# Reading the interface of a minibinder against HrpB

The target was the ATP-dependent helicase HrpB from Methylobacterium, possibly just one domain of it, and the binder was a helical miniprotein of 64 residues.

Target sequence: MRDASAQELLLLSALQQCRIELAAARGDEAERAATRRDLEAARHREEALQLELVRERERTEAVRLVLQALLMSLWRFGLRRRLFRSRIARLGRETPDEGPQSARHPVLLAEARRVLGVMVRPDPEA

Starting binder: SKEGIKKIARLLSKFLRRHADEETAREFERKAARIIENGSDSDKAIISIAQEALDFFDRYHRRR

The site comprised a helical stretch of the target from Thr60 to Leu71, the loop from Leu74 to Gly78, and another helical stretch from Glu111 to Met119. Binder helices 1 and 3 faced it. All structures and rankings here came from predictions of the interface, with no affinity measured. Each mutant was compared with the parent, meaning the best design up to that point.

## 1. F15Q

F15Q ranked far worse than the parent. In binder helix 1, Phe15 had rested against the target's Val63, Val66, Leu67 and Glu111, whereas the mutant could not be placed reliably. A polar amide was probably a poor substitute for a ring on this mostly greasy surface.

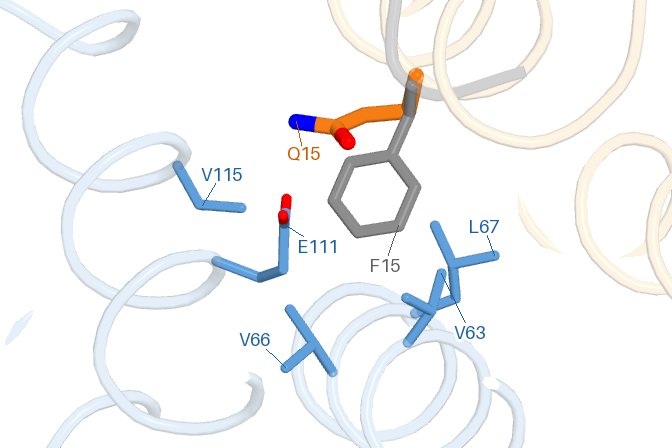
F15Q near target Val63, Val66, Leu67 and Glu111, with the old side chain gray, the new one orange and target residues blue. Only one of the repeated predictions is pictured each time, with dashes for its possible hydrogen bonds; the description keeps to bonds found in a majority of the models.

## 2. F57E

With F57E in helix 3, the design ranked far worse. Phe57 had covered the target's Thr60, Val63, Arg64 and Leu67, and no dependable binding mode emerged with glutamate. Although Arg64 offered an opposite charge, nonpolar coverage apparently mattered more.

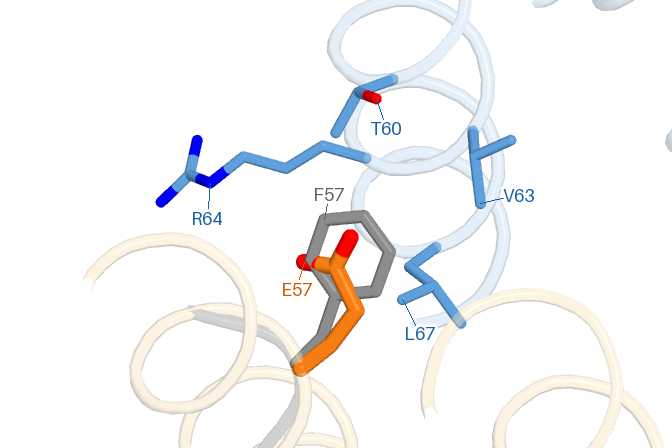
F57E laid onto the earlier design's pose, beside target Thr60, Val63, Arg64 and Leu67.

## 3. Q51L

The Q51L mutant ranked worse. Gln51 in helix 3 had leaned on target Leu71, but leucine only grazed it, and binder Asp58 stopped nestling against target Arg64. The branched side chain may have fitted less well despite being more hydrophobic.

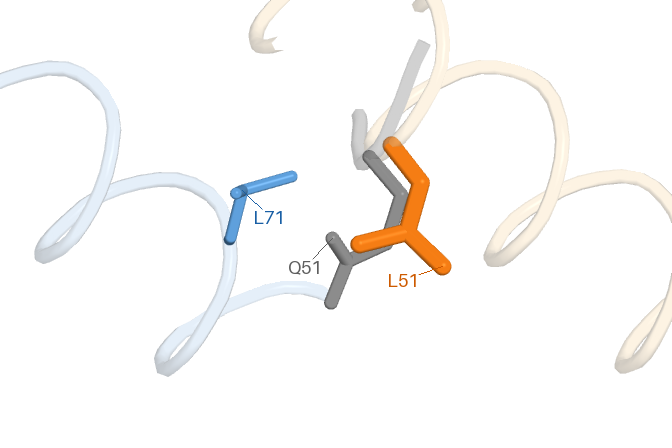
Q51L beside target Leu71.

## 4. A50V

A50V, also in helix 3, ranked worse. Valine extended alanine's contact with target Leu71 to Leu70 and Leu74, and binder Leu11 reached Arg114. However, binder Ile8, Ile46 and Leu54 lost their hold on Leu74, Arg76 and Arg64, respectively, suggesting that the extra bulk disturbed the surrounding fit.

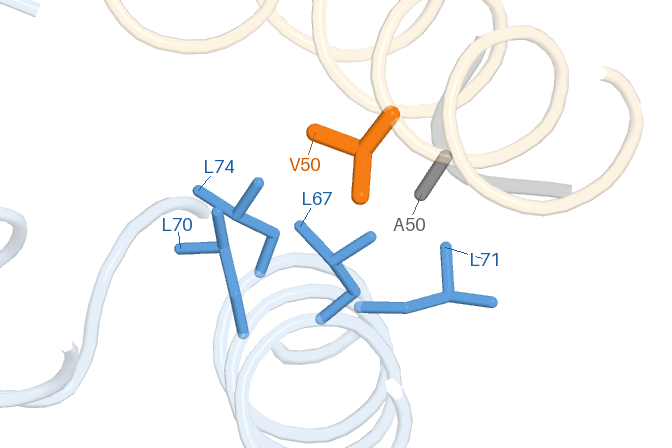
A50V among target Leu67, Leu70, Leu71 and Leu74.

## 5. L11W

L11W ranked better and became the parent. From helix 1, tryptophan met the same target residues as leucine had: Leu70, Val115, Val118 and Met119. Its broad ring plausibly covered this hydrophobic patch more fully.

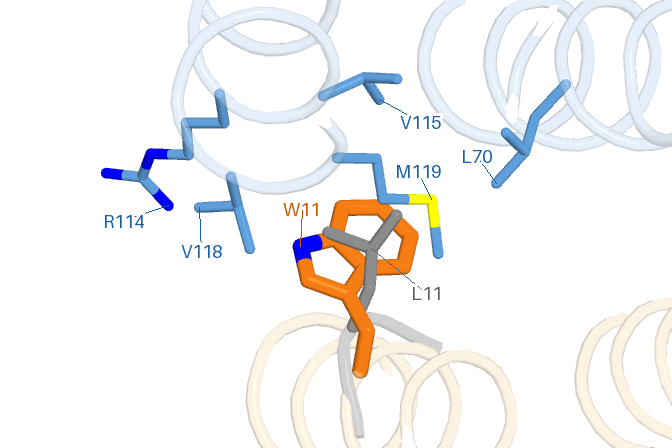
L11W against target Leu70, Val115, Val118 and Met119.

## 6. L12F and D41A

Together, L12F and D41A ranked worse. In helix 1, Leu12 had only brushed target Leu67 and Leu70, while phenylalanine pressed against both and Leu74. In a binder loop, alanine lost Asp41's faint contact with target Arg76. Crowding by the ring or loss of a negative charge near the arginine could have been responsible.

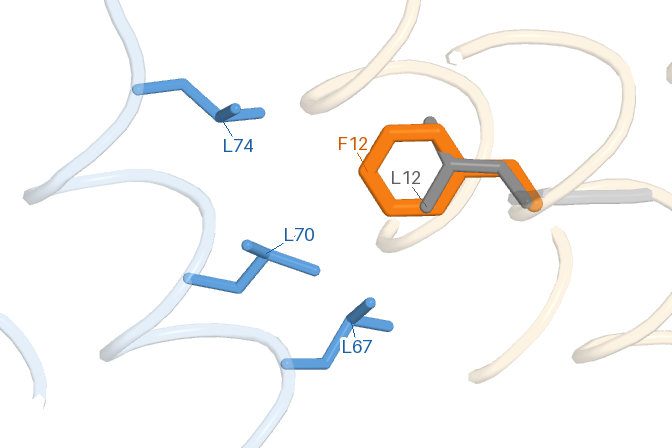
L12F near target Leu67, Leu70 and Leu74.

## 7. I46T

Making I46T in helix 3 gave a mutant that ranked worse. Ile46 had touched target Leu74 and Arg76, and threonine kept only Leu74. Binder Ile47 picked up Trp75, but Ile8 lost Leu74, and Trp11 lost Leu70 and Met119. The smaller, more polar residue seemed to support the wider interface less well.

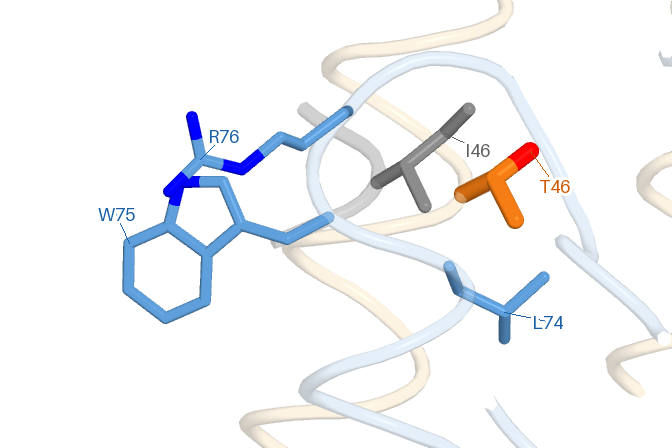
I46T beside target Leu74, Trp75 and Arg76.

## 8. G4P

The G4P mutant ranked better and was carried forward. Neither glycine nor proline made a lasting target contact, so contacts did not explain the gain. Proline may have steadied the beginning of helix 1, where it is often well tolerated.

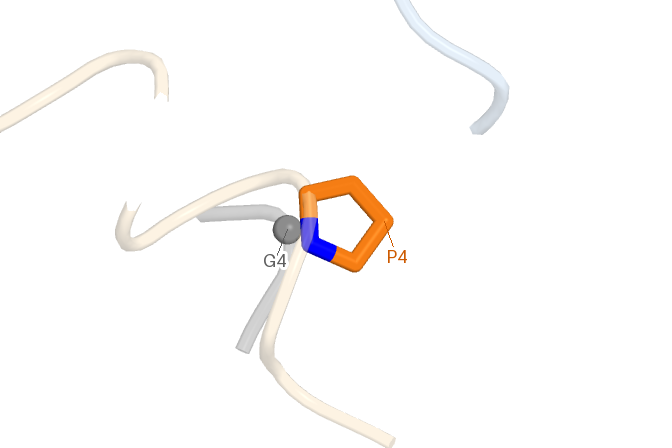
G4P, with no target residue close enough to be drawn.

## 9. I46G

I46G ranked worse than the new parent. Where isoleucine had lain against target Leu74 and Arg76, glycine merely skimmed Leu74, and binder Phe57 also lost Leu67. As with threonine, reduced hydrophobic bulk was a likely cause, and glycine may also have loosened the helix.

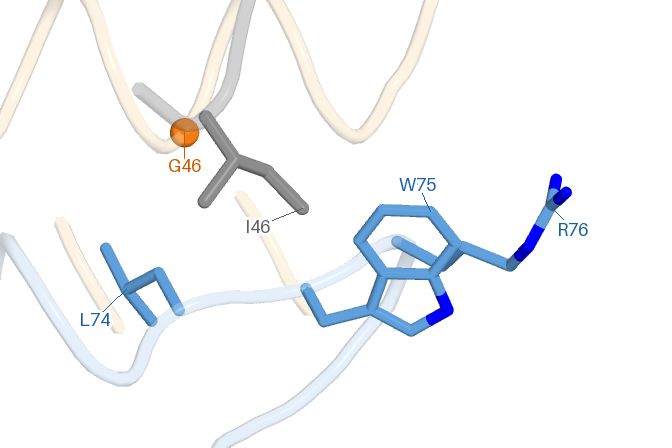
I46G next to target Leu74, Trp75 and Arg76.

## 10. H19L

After H19L, the design ranked far worse. His19 in helix 1 had touched target Val63 and hydrogen-bonded to Glu111, but the mutant's placement was uncertain. Leucine cannot make that side-chain bond, which probably helped position the binder.

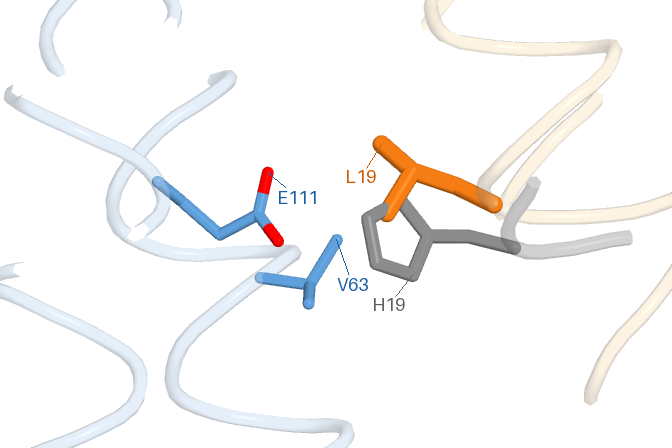
H19L near target Val63 and Glu111.

## 11. F57H

F57H ranked far worse. Histidine retained phenylalanine's contacts with target Val63, Arg64 and Leu67, losing only Thr60, a modest change for such a large drop. Taken with F57E, this suggested that the position needed a large nonpolar face, which a smaller, polar ring could not supply.

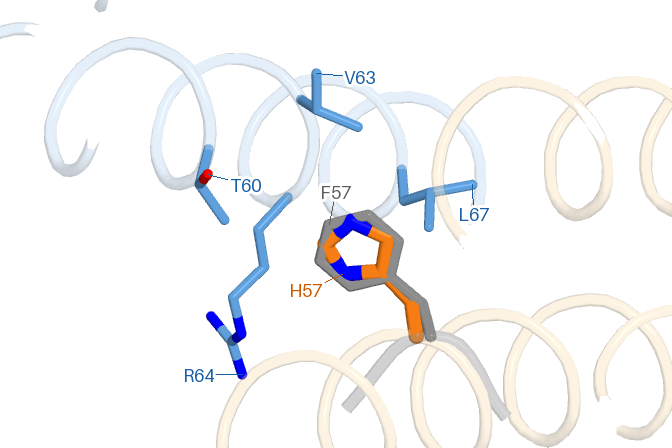
F57H against target Thr60, Val63, Arg64 and Leu67.

## 12. W11Y

W11Y ranked about level with the parent, so tryptophan stayed. Tyrosine kept the contacts with target Leu70, Val115 and Val118, added Arg114 and Met119, and hydrogen-bonded to Glu111. Binder Lys7 gained Met119 and Phe15 gained Glu111, while Phe57 lost Leu67. Either aromatic residue appeared to suit the patch, and the extra contacts brought no clear benefit.

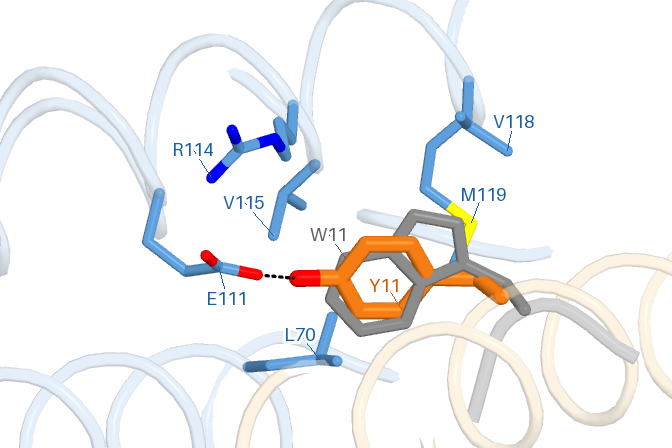
W11Y among target Leu70, Glu111, Arg114, Val115, Val118 and Met119.

## 13. R10K and D58T

The pairing of R10K and D58T ranked worse. Position 10 in helix 1 stayed clear of the target with either residue. In helix 3, Asp58 had formed a salt bridge with target Arg64, which threonine scarcely reached, and binder Leu54 lost Arg64 too. The missing charge pair was the likelier cause, though neither mutation was tested alone.

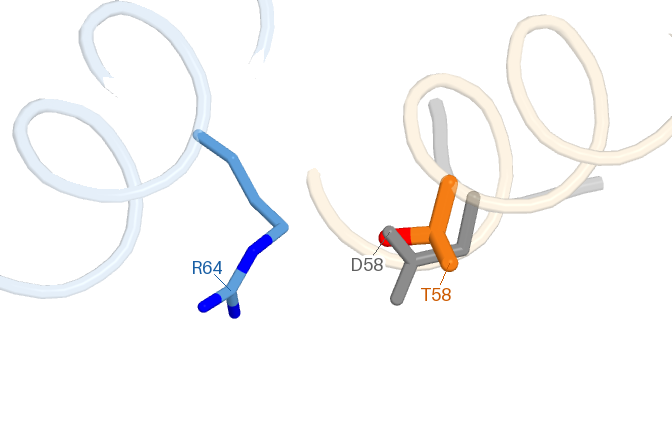
D58T beside target Arg64.

## 14. W11S and Q51F

Combining W11S with Q51F produced a mutant that ranked far worse. Trp11 had covered target Leu70, Val115 and Val118, and Gln51 had met Leu71, but now no convincing complex was predicted. Serine could have left the hydrophobic patch bare, or phenylalanine could have fitted poorly at position 51, as leucine seemed to.

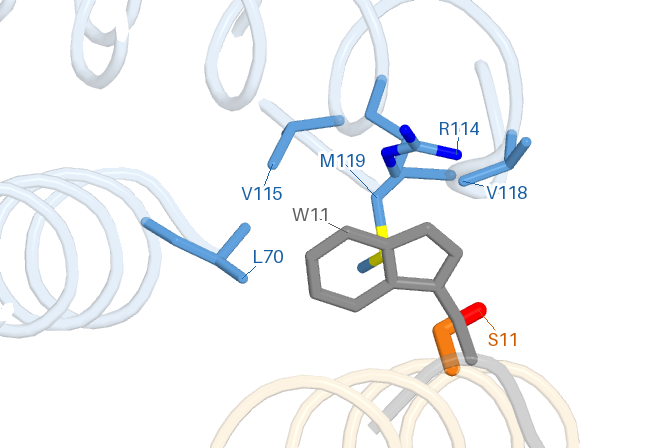
W11S near target Leu70, Val115, Val118 and Met119.

## 15. D58W

On its own, D58W ranked far worse. Aspartate had sat against target Arg64 in a salt bridge, and the tryptophan mutant had no trustworthy docked position. Both replacements tried here removed the negative charge, and the bulky ring may have added crowding.

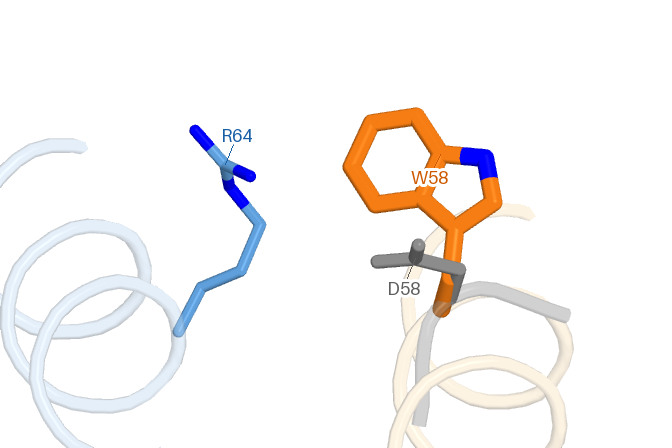
D58W next to target Arg64.

## 16. I8L and R10A

I8L with R10A ranked much the same as the parent and was not kept. In helix 1, leucine preserved Ile8's contacts with target Leu74 and Met119, while position 10 still had no steady partner. Binder Arg63 came near the like-charged target Arg64. Both mutations seemed tolerated, at least together.

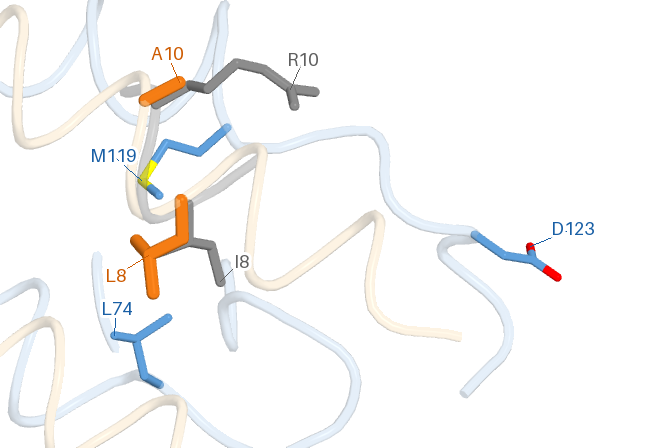
I8L and R10A with target Leu74, Met119 and Asp123.

## 17. S42P and A50S

S42P and A50S together ranked better, giving a new parent. At the start of helix 3, proline settled against target Arg76, which Ser42 had hardly touched, while Ser50 kept alanine's contact with Leu71. Binder Ile8 gained Gly78 and Leu12 gained Leu71. Meanwhile, binder Asp43 lost its hydrogen bond to the Arg76 backbone, Ile46 lost Arg76, and Leu54 lost Leu67.

Proline may have stiffened the helix start, and serine was perhaps small enough to avoid the disturbance seen with valine. Neither could be credited alone.

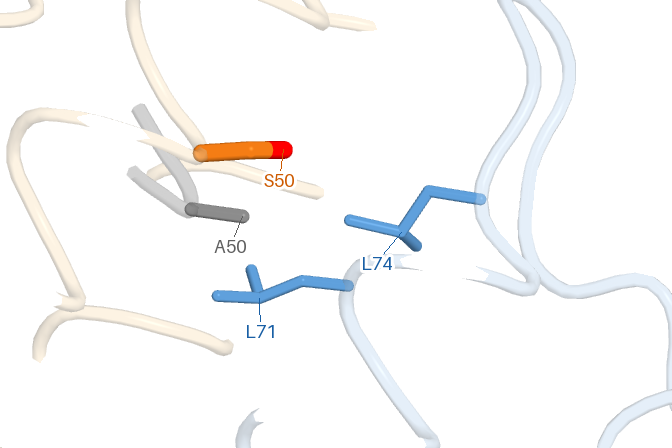
A50S beside target Leu71 and Leu74.

## 18. F15H

The F15H mutant ranked far worse. Phe15 had sat firmly on target Val63 and Leu67, whereas histidine made only glancing contact with them and Glu111. Binder Phe57 gained Thr60, but Pro4, Ile8 and Pro42 lost the target loop's Phe77, Gly78 and Arg76, respectively. Like glutamine, histidine was probably too polar for this spot.

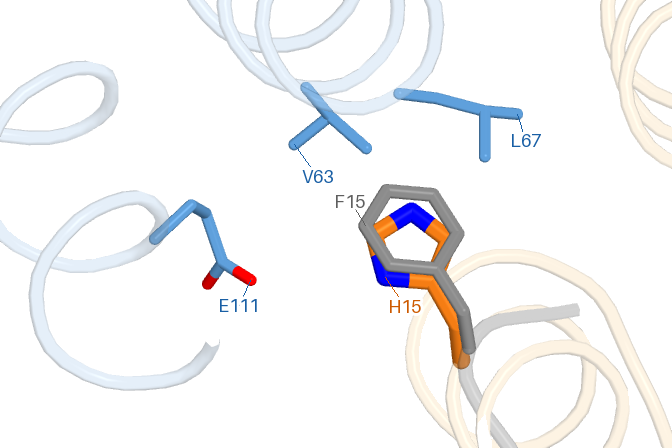
F15H near target Val63, Leu67 and Glu111.

## What the predictions favored

The best design was mutant 17, carrying G4P, L11W, S42P and A50S. It ranked far better than the starting binder and had a confidently predicted interface, in which Pro4 now touched target Phe77.

Final binder: SKEPIKKIARWLSKFLRRHADEETAREFERKAARIIENGSDPDKAIISISQEALDFFDRYHRRR

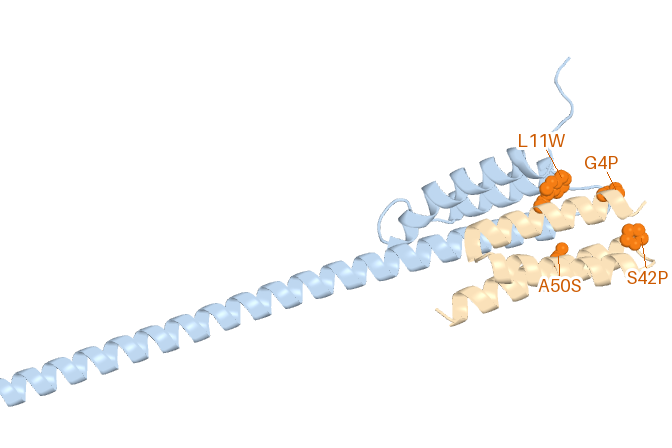
The final complex, with the target pale blue, the binder pale orange and side chains that differ from the start as orange spheres.

The predictions favored phenylalanine at binder positions 15 and 57, over target Val63 and Leu67, and a large aromatic at 11, facing the patch around Val115 and Met119. Polar partners appeared to matter alongside these, with binder His19 hydrogen-bonding to target Glu111 and Asp58 pairing with Arg64. The salt bridges from binder Arg18 to Glu111 and Asp43 to Arg76 persisted but were never tested by mutation.

Elsewhere in the binder, the rankings preferred isoleucine at 46, glutamine at 51, a small residue at 50 and proline at 4, with proline at 42 supported only together with Ser50. The changes to avoid were polar replacements for either phenylalanine, shrinking Ile46, removing the polar partners at 19 and 58, and adding hydrophobic bulk at 50 simply to touch more of the target.